Q: The target is a resolvase/invertase-type recombinase catalytic domain-containing protein from Vibrio: MIGYLRVSPKIEDIDQRIEVMKNNTQGKLFIEKGVRGNVPLNERPQFQAARAMLNAGDTLLIWWMTDFGLGFKLAYDVITDLLSKGITVKTHHQDLTFSPNDAQTDALLRLIKGYEEIETYQRLMAAELGRRKLKGKPGEWEDKFRGRRANHELHKSIAKLLLTERTLQSIADETGASISTVKRVKAKLQHKMEMGGMHRHNDDKKHAEFLEKETHQNNADHKES

The starting nanobody, numbered sequentially along its chain, is: EVQLVESGGGLVQPGGSLTLSCAASGFSVKYKDMAWYRQAPGKKRELVAGITILGDTEYMDSVKGRFTISRDNAKNSVYLQMNSLRAEDTAVYYCATPKDFDDSYRDPEKLLWGQGTLVTVSS

Folding the sequences together gives this model.
């Protein structure tokens, strides 16, 4: 088993993670130091070294999916690339396993893709509302409905960043939200994950797909696409 | 070594059918987006059909309803079933897949290519 871990000076429990990962990989651990999460994986020297040692039938151990970077699209793309080469991926913190030719893995990949499609849908809806404002269209879009859509997109952006190793203040700064808004979204996200709930609408997916051609958002969860 | 090998091209009359095959080696087609492109003499390569990891398909407008892209994971192969062939379908057909995990099959500069197989539709 070969491990990969991305280290940031801002991660307070990093020595503990390194010890756990060393024990689980018997010292076969590649540690990326001084590399920000936005650096492309192809430009990360330790990731490239780990990838070069991995053969079909091998396992890559990571701490959390954000060791690759932020976003469900990146996780999906990297995991599927490793699977295409016969490589198993394990997350230590979440205790997830992605194995080649495994039905549970195929279900997990559909879920990850579904979350990415939700992200894309919401970004496209926010962009469409913005364009209508710029065109000066009359006030039916000034309704409570418009305000709620804008807050929803902000809350989704906050929720995605809460799944990463970022501080609450860093999330607030990046999204333009108050620290109290970030704390409120954190509480809501924990409650929703305990209930296992997620909300969807099929008609919105079709609309989002049309809009995507014109703008350059988050995801869609429909199988027909 | 990663390779794509096309086969099944040939000479066929208008209204006829062909099945193109693309055998992959060095990776699993189950976990890669795959595409067929074609290039007619003096023309640019154009996307004909694509299939995603999850099995979603797309087709160029002129081949919709006539062509079908499919995947066989057990044979590690991708197919293009071509029906109701027309003279304008005459081209070299290429199997393709993205080189890197963040590349799209819609970007021809980012693709791994097979050698191509010639399809000629002529009376």
């Amino acid at each position: 088993m070969i491990g990969y871990l991305r280290v940031s000076p801002k991660i307070e429990d990093i020595d503990q993670r390194i010890e756990v990962m060393k024990n689980n990989t018997q010292g076969k651990l590649f540690i990326e130091k001084g590399v920000r999460g936005n650096v492309p994986l192809n430009e990360r020297p330790q990731f490239q070294a780990a990838r070069a040692m991995l053969n079909a039938g091998d396992t890559l151990l990571i701490w959390w999916m954000t060791d690759f970077g932020l976003g469900f699209k990146l996780a999906y793309d990297v995991i599927t690339d490793l699977l295409s080469k016969g490589i198993t991926v394990k997350t230590h913190h979440q205790d997830l396993t992605f194995s080649p030719n495994d039905a549970q893995t195929d279900a997990l990949l559909r879920l990850i893709k579904g979350y990415e499609e939700i992200e894309t849908y919401q970004r496209l809806m926010a962009a469409e509302l913005g364009r209508r404002k710029l065109k000066g269209k009359p006030g039916e879009w000034e309704d409570k409905f418009r305000g709620r859509r804008a807050n929803h997109e902000l809350h989704k952006s906050i929720a995605k960043l809460l799944l990463t190793e970022r501080t609450l203040q860093s999330i607030a700064d990046e999204t333009g939200a108050s620290i109290s808004t970030v704390k409120r979204v954190k509480a809501k996200l924990q409650h929703k994950m305990e209930m296992g709930g997620m909300h969807r609408h099929n008609d919105d997916k079709k609309h989002a797909e049309f809009l995507e051609k014109e703008t350059h958002q988050n995801n869609a969860d429909h199988k027909e696409s | 070594e990663v390779q794509l090998v096309e086969s099944g091209g040939g000479l066929v009359q208008p209204g006829g059918s062909l099945t193109l095959s693309c055998a992959a080696s060095g990776f699993s087609v189950k976990y890669k987006d795959m595409a067929w492109y074609r290039q007619a003499p003096g023309k640019k390569r154009e996307l004909v059909a694509g299939i995603t990891i999850l099995g979603d398909t797309e087709y160029m407008d002129s081949v919709k309803g006539r062509f079908t892209i499919s995947r066989d994971n057990a044979k590690n192969s991708v197919y293009l079933q071509m029906n109701s062939l027309r003279a304008e379908d005459t081209a070299v057909y290429y199997c393709a897949t993205p080189k890197d995990f963040d590349d799209s099959y819609r970007d021809p500069e980012k693709l791994l290519w097979g050698q191509g197989t010639l399809v000629t539709v002529s009376s």

A: All structures and binding outcomes here are computed predictions, not experimental measurements.

Q: How does K30H in the binder rate: helpful, harmful or neutral?

A: It is predicted to hurt. K30, in CDR1, forms a salt bridge with target D106, whereas the histidine variant cannot be placed reliably on the target. Histidine is shorter and mostly uncharged, so it probably cannot replace that pairing.

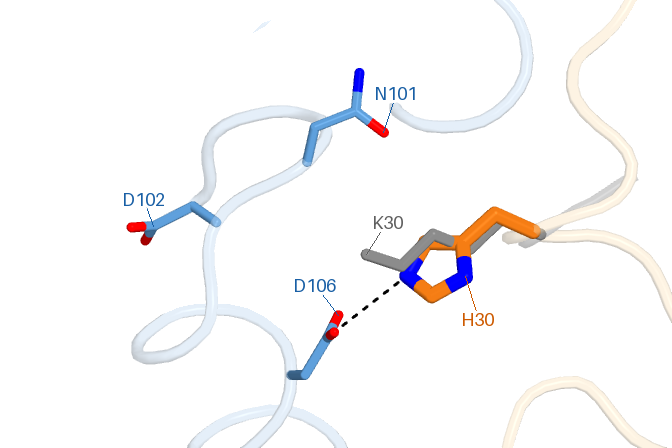
K30H, with the old side chain in gray, the new one in orange, and target N101, D102 and D106 in blue. Only one of the repeated predictions is pictured each time, with dashes for its possible hydrogen bonds; the text goes by what most predictions agree on, which may be fewer bonds.

Q: Should I expect E58D to leave binding intact, or change it?

A: Expect it to stay about the same. The pose shifts, but neither acid at this CDR2 position makes a lasting target contact. The starting design remains the incumbent.

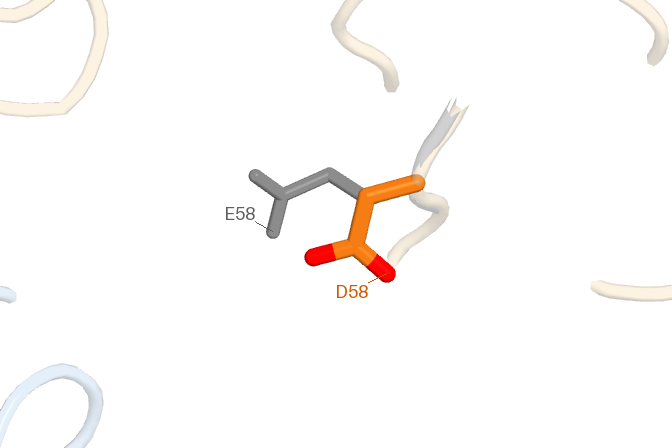
E58D, with the old binder laid onto the new pose and no target residue near enough to draw.

Q: If we swap in Y31R, does the binder hold on any differently?

A: Yes, its predicted hold is far weaker. Y31, in CDR1, rests against target T80, L83, S84, P100 and L109, and hydrogen bonds to target D106 and the N101 backbone. Arginine yields no dependable pose, perhaps because a flexible, charged chain suits this partly hydrophobic pocket poorly.

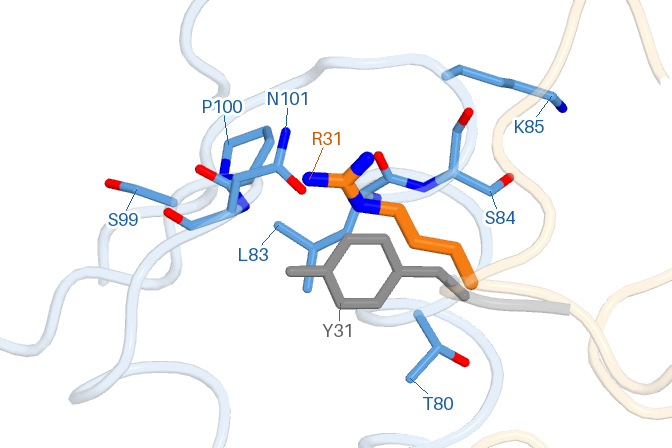
Y31R laid onto the earlier pose, with target residues including T80, L83, P100 and N101.

Q: Does Y31E help, hurt or make no difference?

A: It hurts badly in the prediction, and the binder's placement becomes uncertain. Glutamate lacks the ring that fills the pocket, and would likely bring negative charge near target D106.

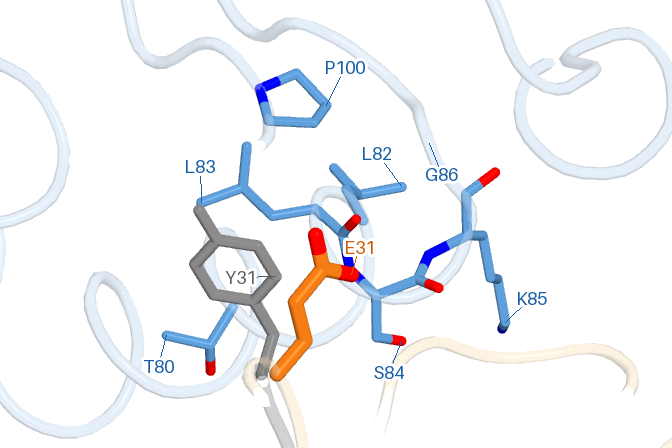
Y31E laid onto the earlier pose, with target residues including T80, L83, S84 and P100.

Q: Would K110Y preserve binding, or alter it?

A: Predicted binding changes for the worse. Binder K110, in CDR3, has no consistent target contact, yet the tyrosine variant lacks a trustworthy pose. The contacts do not explain this loss.

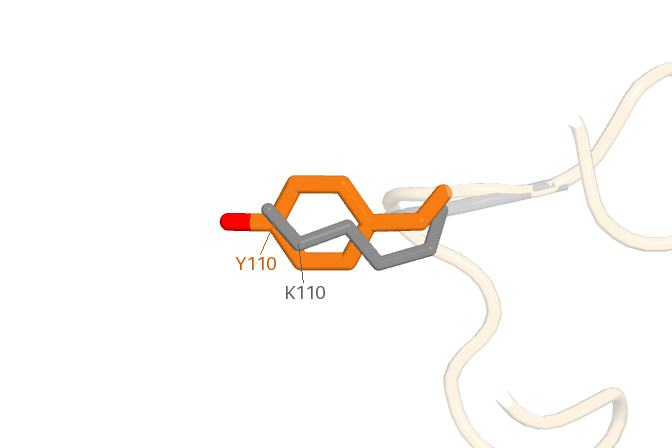
K110Y laid onto the earlier pose, with no target residue near enough to draw.

Q: With Y31M, is the grip any different?

A: Yes, the modelled grip is much poorer, with no clear bound arrangement. Methionine is hydrophobic, like target L83 and L109, but offers neither tyrosine's flat ring nor its hydroxyl. Greasiness alone seems insufficient.

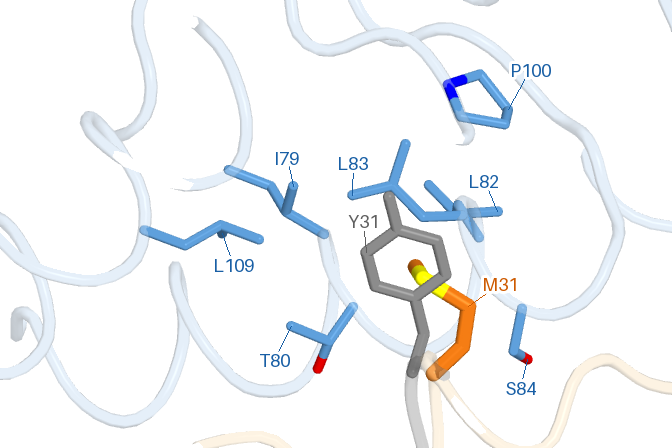
Y31M laid onto the earlier pose, with target residues including T80, L83, P100 and L109.

Q: How would you rate D102Y?

A: It is predicted to hurt. Binder D102, in CDR3, only grazes target D77, and with tyrosine there the pose is in doubt. Removing an acid beside another acid might look helpful, but that faint contact does not account for the result.

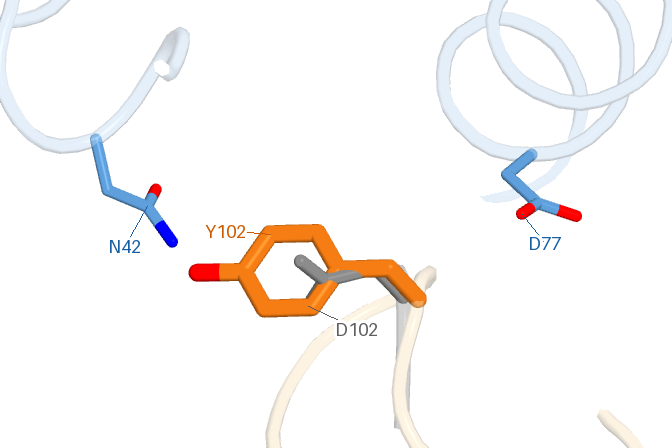
D102Y laid onto the earlier pose, beside target N42 and D77.

Q: Should I expect Y31L to leave binding as it is?

A: Expect a large change for the worse. The tyrosine's pocket contacts give way to an unresolved placement. Branched leucine probably cannot copy the ring's fit, and its side chain cannot hydrogen bond to target N101 or D106.

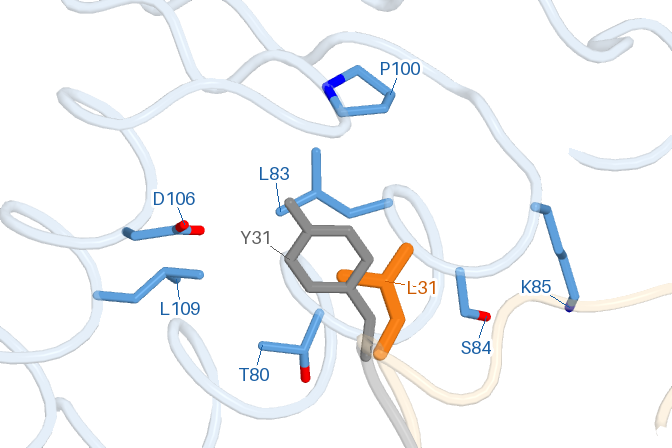
Y31L laid onto the earlier pose, with target residues including L83, P100, D106 and L109.

Q: If we use Y31F, does the binder's hold change?

A: Yes, its predicted hold weakens, though less than with the earlier replacements here. Phenylalanine keeps the ring and drops only the hydroxyl, yet the pose still becomes unreliable. This suggests that both the ring's packing and the hydrogen bonds to target N101 and D106 matter.

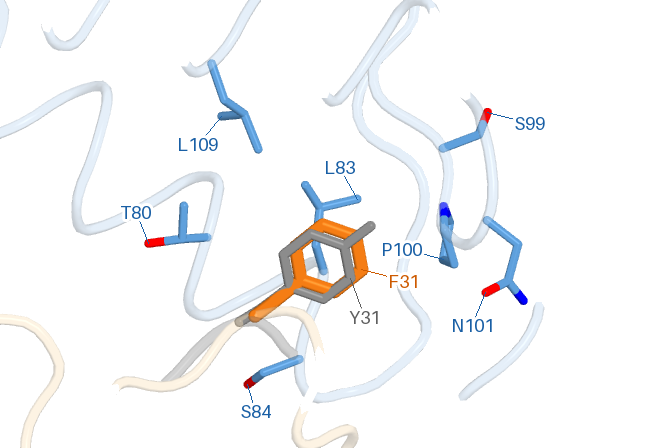
Y31F among target residues including T80, L83, P100, N101 and L109.

Q: Is Y31W helpful, harmful or neutral?

A: Very harmful, by prediction, and no convincing pose emerges. Tryptophan is aromatic, but may be too bulky for tyrosine's space, and its hydrogen bond donor sits elsewhere. The starting design is still the incumbent.

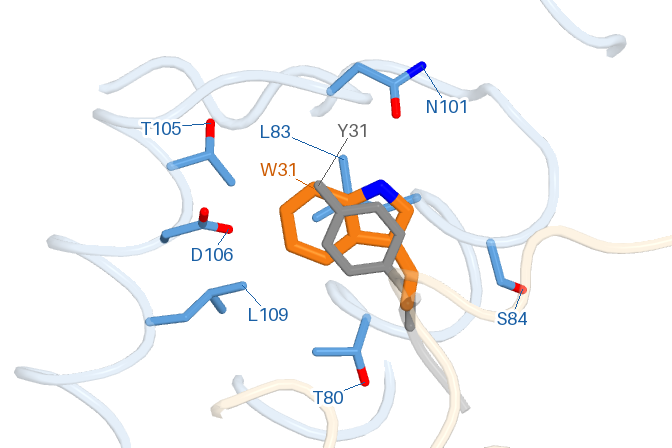
Y31W among target residues including T80, L83, N101, D106 and L109.

Q: Does D103P leave binding intact, or change it?

A: It changes predicted binding for the better. Binder D103, in CDR3, has no stable target contact, whereas proline nestles against target D77. The pose shifts, and binder K32 gains a salt bridge with target D81. Proline may help by stiffening the loop and removing negative charge near an acidic surface. This variant becomes the incumbent.

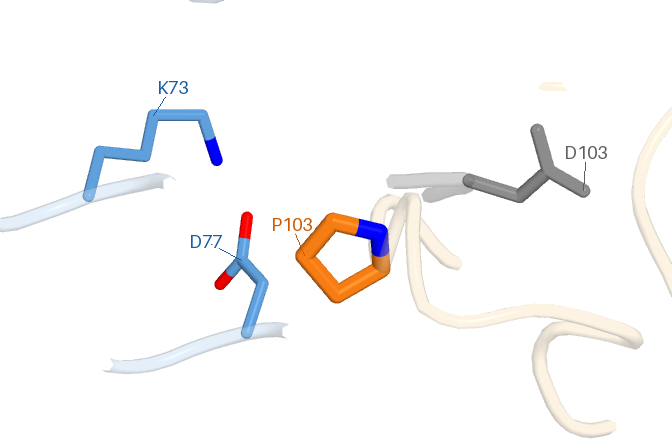
D103P beside target K73 and D77.

Q: If we add K30E, does the binder hold on any differently?

A: Yes, it is predicted to hold far less well than the incumbent, and cannot be positioned with confidence. The lysine that pairs with target D106 becomes an acid, plausibly turning attraction into repulsion. Together with K30H, this points to a need for positive charge here.

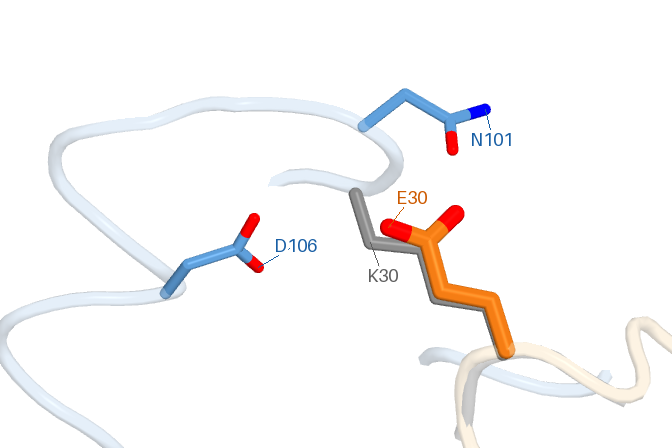
K30E laid onto the earlier pose, beside target N101 and D106.

Q: How does D100E rate?

A: It helps, in the prediction. Binder D100, in CDR3, forms a salt bridge with target R51 but lies near the like-charged target D81. Glutamate keeps the bridge, packs against R51 and adds a backbone hydrogen bond with target N42, without the close approach to D81. Its extra reach may separate the acids, although the binder adopts a different pose, so the gain may not be purely local. The incumbent now carries D100E/D103P.

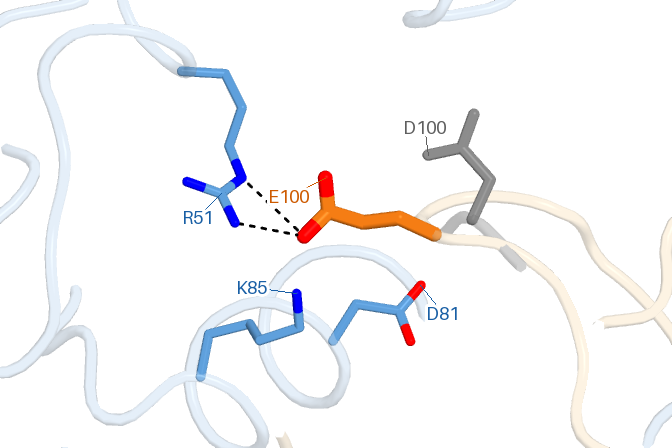
D100E, with the old binder laid onto the new pose, beside target R51, D81 and K85.

Q: Should I expect R106S to preserve binding, or alter it?

A: Expect a change for the worse. Binder R106, in CDR3, just brushes target M198; serine makes no persistent contact, and the pose shifts. So light a touch does not clearly explain the decline.

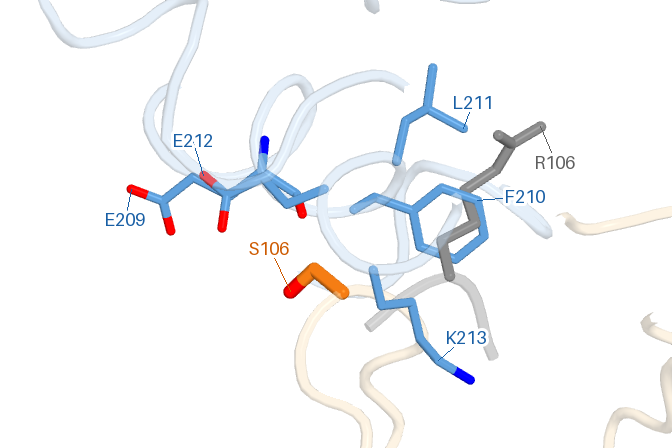
R106S, with the old binder laid onto the new pose, near target E209 through K213.

Q: With F27P swapped in, is the hold any different?

A: Yes, the computed hold is much weaker. F27, in CDR1, lies against target S84 and K85, while the proline variant has no well-defined placement. Proline removes the aromatic surface and might also distort the neighbouring binder S28, whose backbone hydrogen bonds to that of target S84.

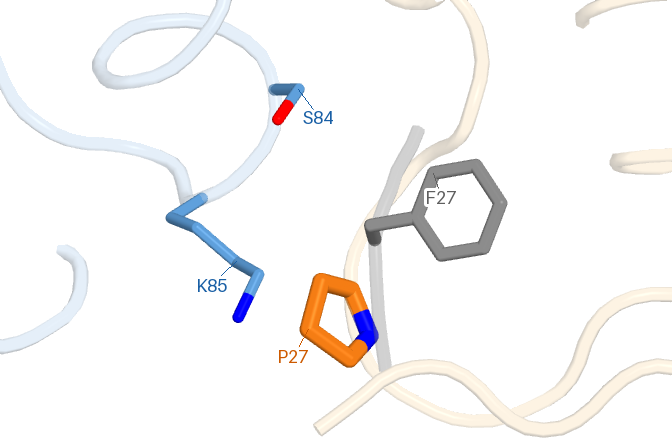
F27P laid onto the earlier pose, beside target S84 and K85.

Q: Which design comes out best overall?

A: The one carrying the mutations D100E/D103P. It is predicted to bind far better than the start, with moderate confidence in its modelled interface. Its sequence is: EVQLVESGGGLVQPGGSLTLSCAASGFSVKYKDMAWYRQAPGKKRELVAGITILGDTEYMDSVKGRFTISRDNAKNSVYLQMNSLRAEDTAVYYCATPKEFDPSYRDPEKLLWGQGTLVTVSS

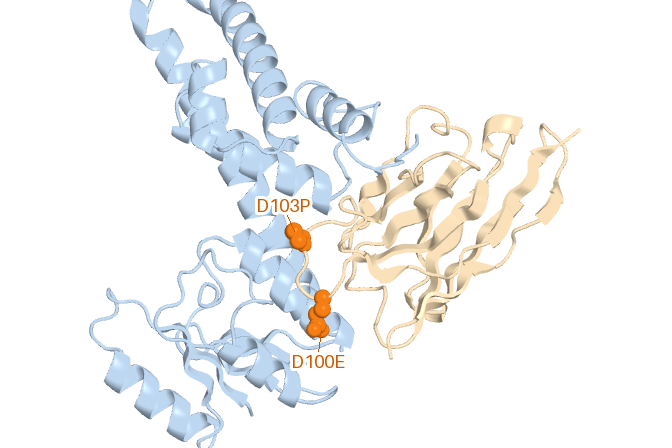
The whole final complex, with the target in pale blue, the binder in pale orange, and the D100E/D103P side chains as orange spheres.

Q: What does this target want from a binder?

A: The predictions favor a CDR1 anchored by tyrosine at 31, its ring among target T80, L83, S84, P100 and L109, with hydrogen bonds to target N101 and D106. They also favor lysine at 30 facing target D106, and phenylalanine at 27 against target S84 and K85.

In CDR3, they favor glutamate at 100, reaching target R51 while avoiding D81, and proline at 103 rather than aspartate.

Other modelled contacts are untested by mutation. Binder F101 packs among target F47, R51, V78, D81 and L82. In CDR2, hydrophobic I53 meets target Y76 and T80, and L54 meets target R110 and K113. Binder K32 and D56 form salt bridges with target D81 and R200, respectively.

The predictions argue against replacing binder Y31, even with another aromatic residue, removing or reversing the charge at 30, or putting proline at 27. They also disfavor D102Y, R106S and K110Y, so a CDR3 residue with little target contact is not necessarily free to change.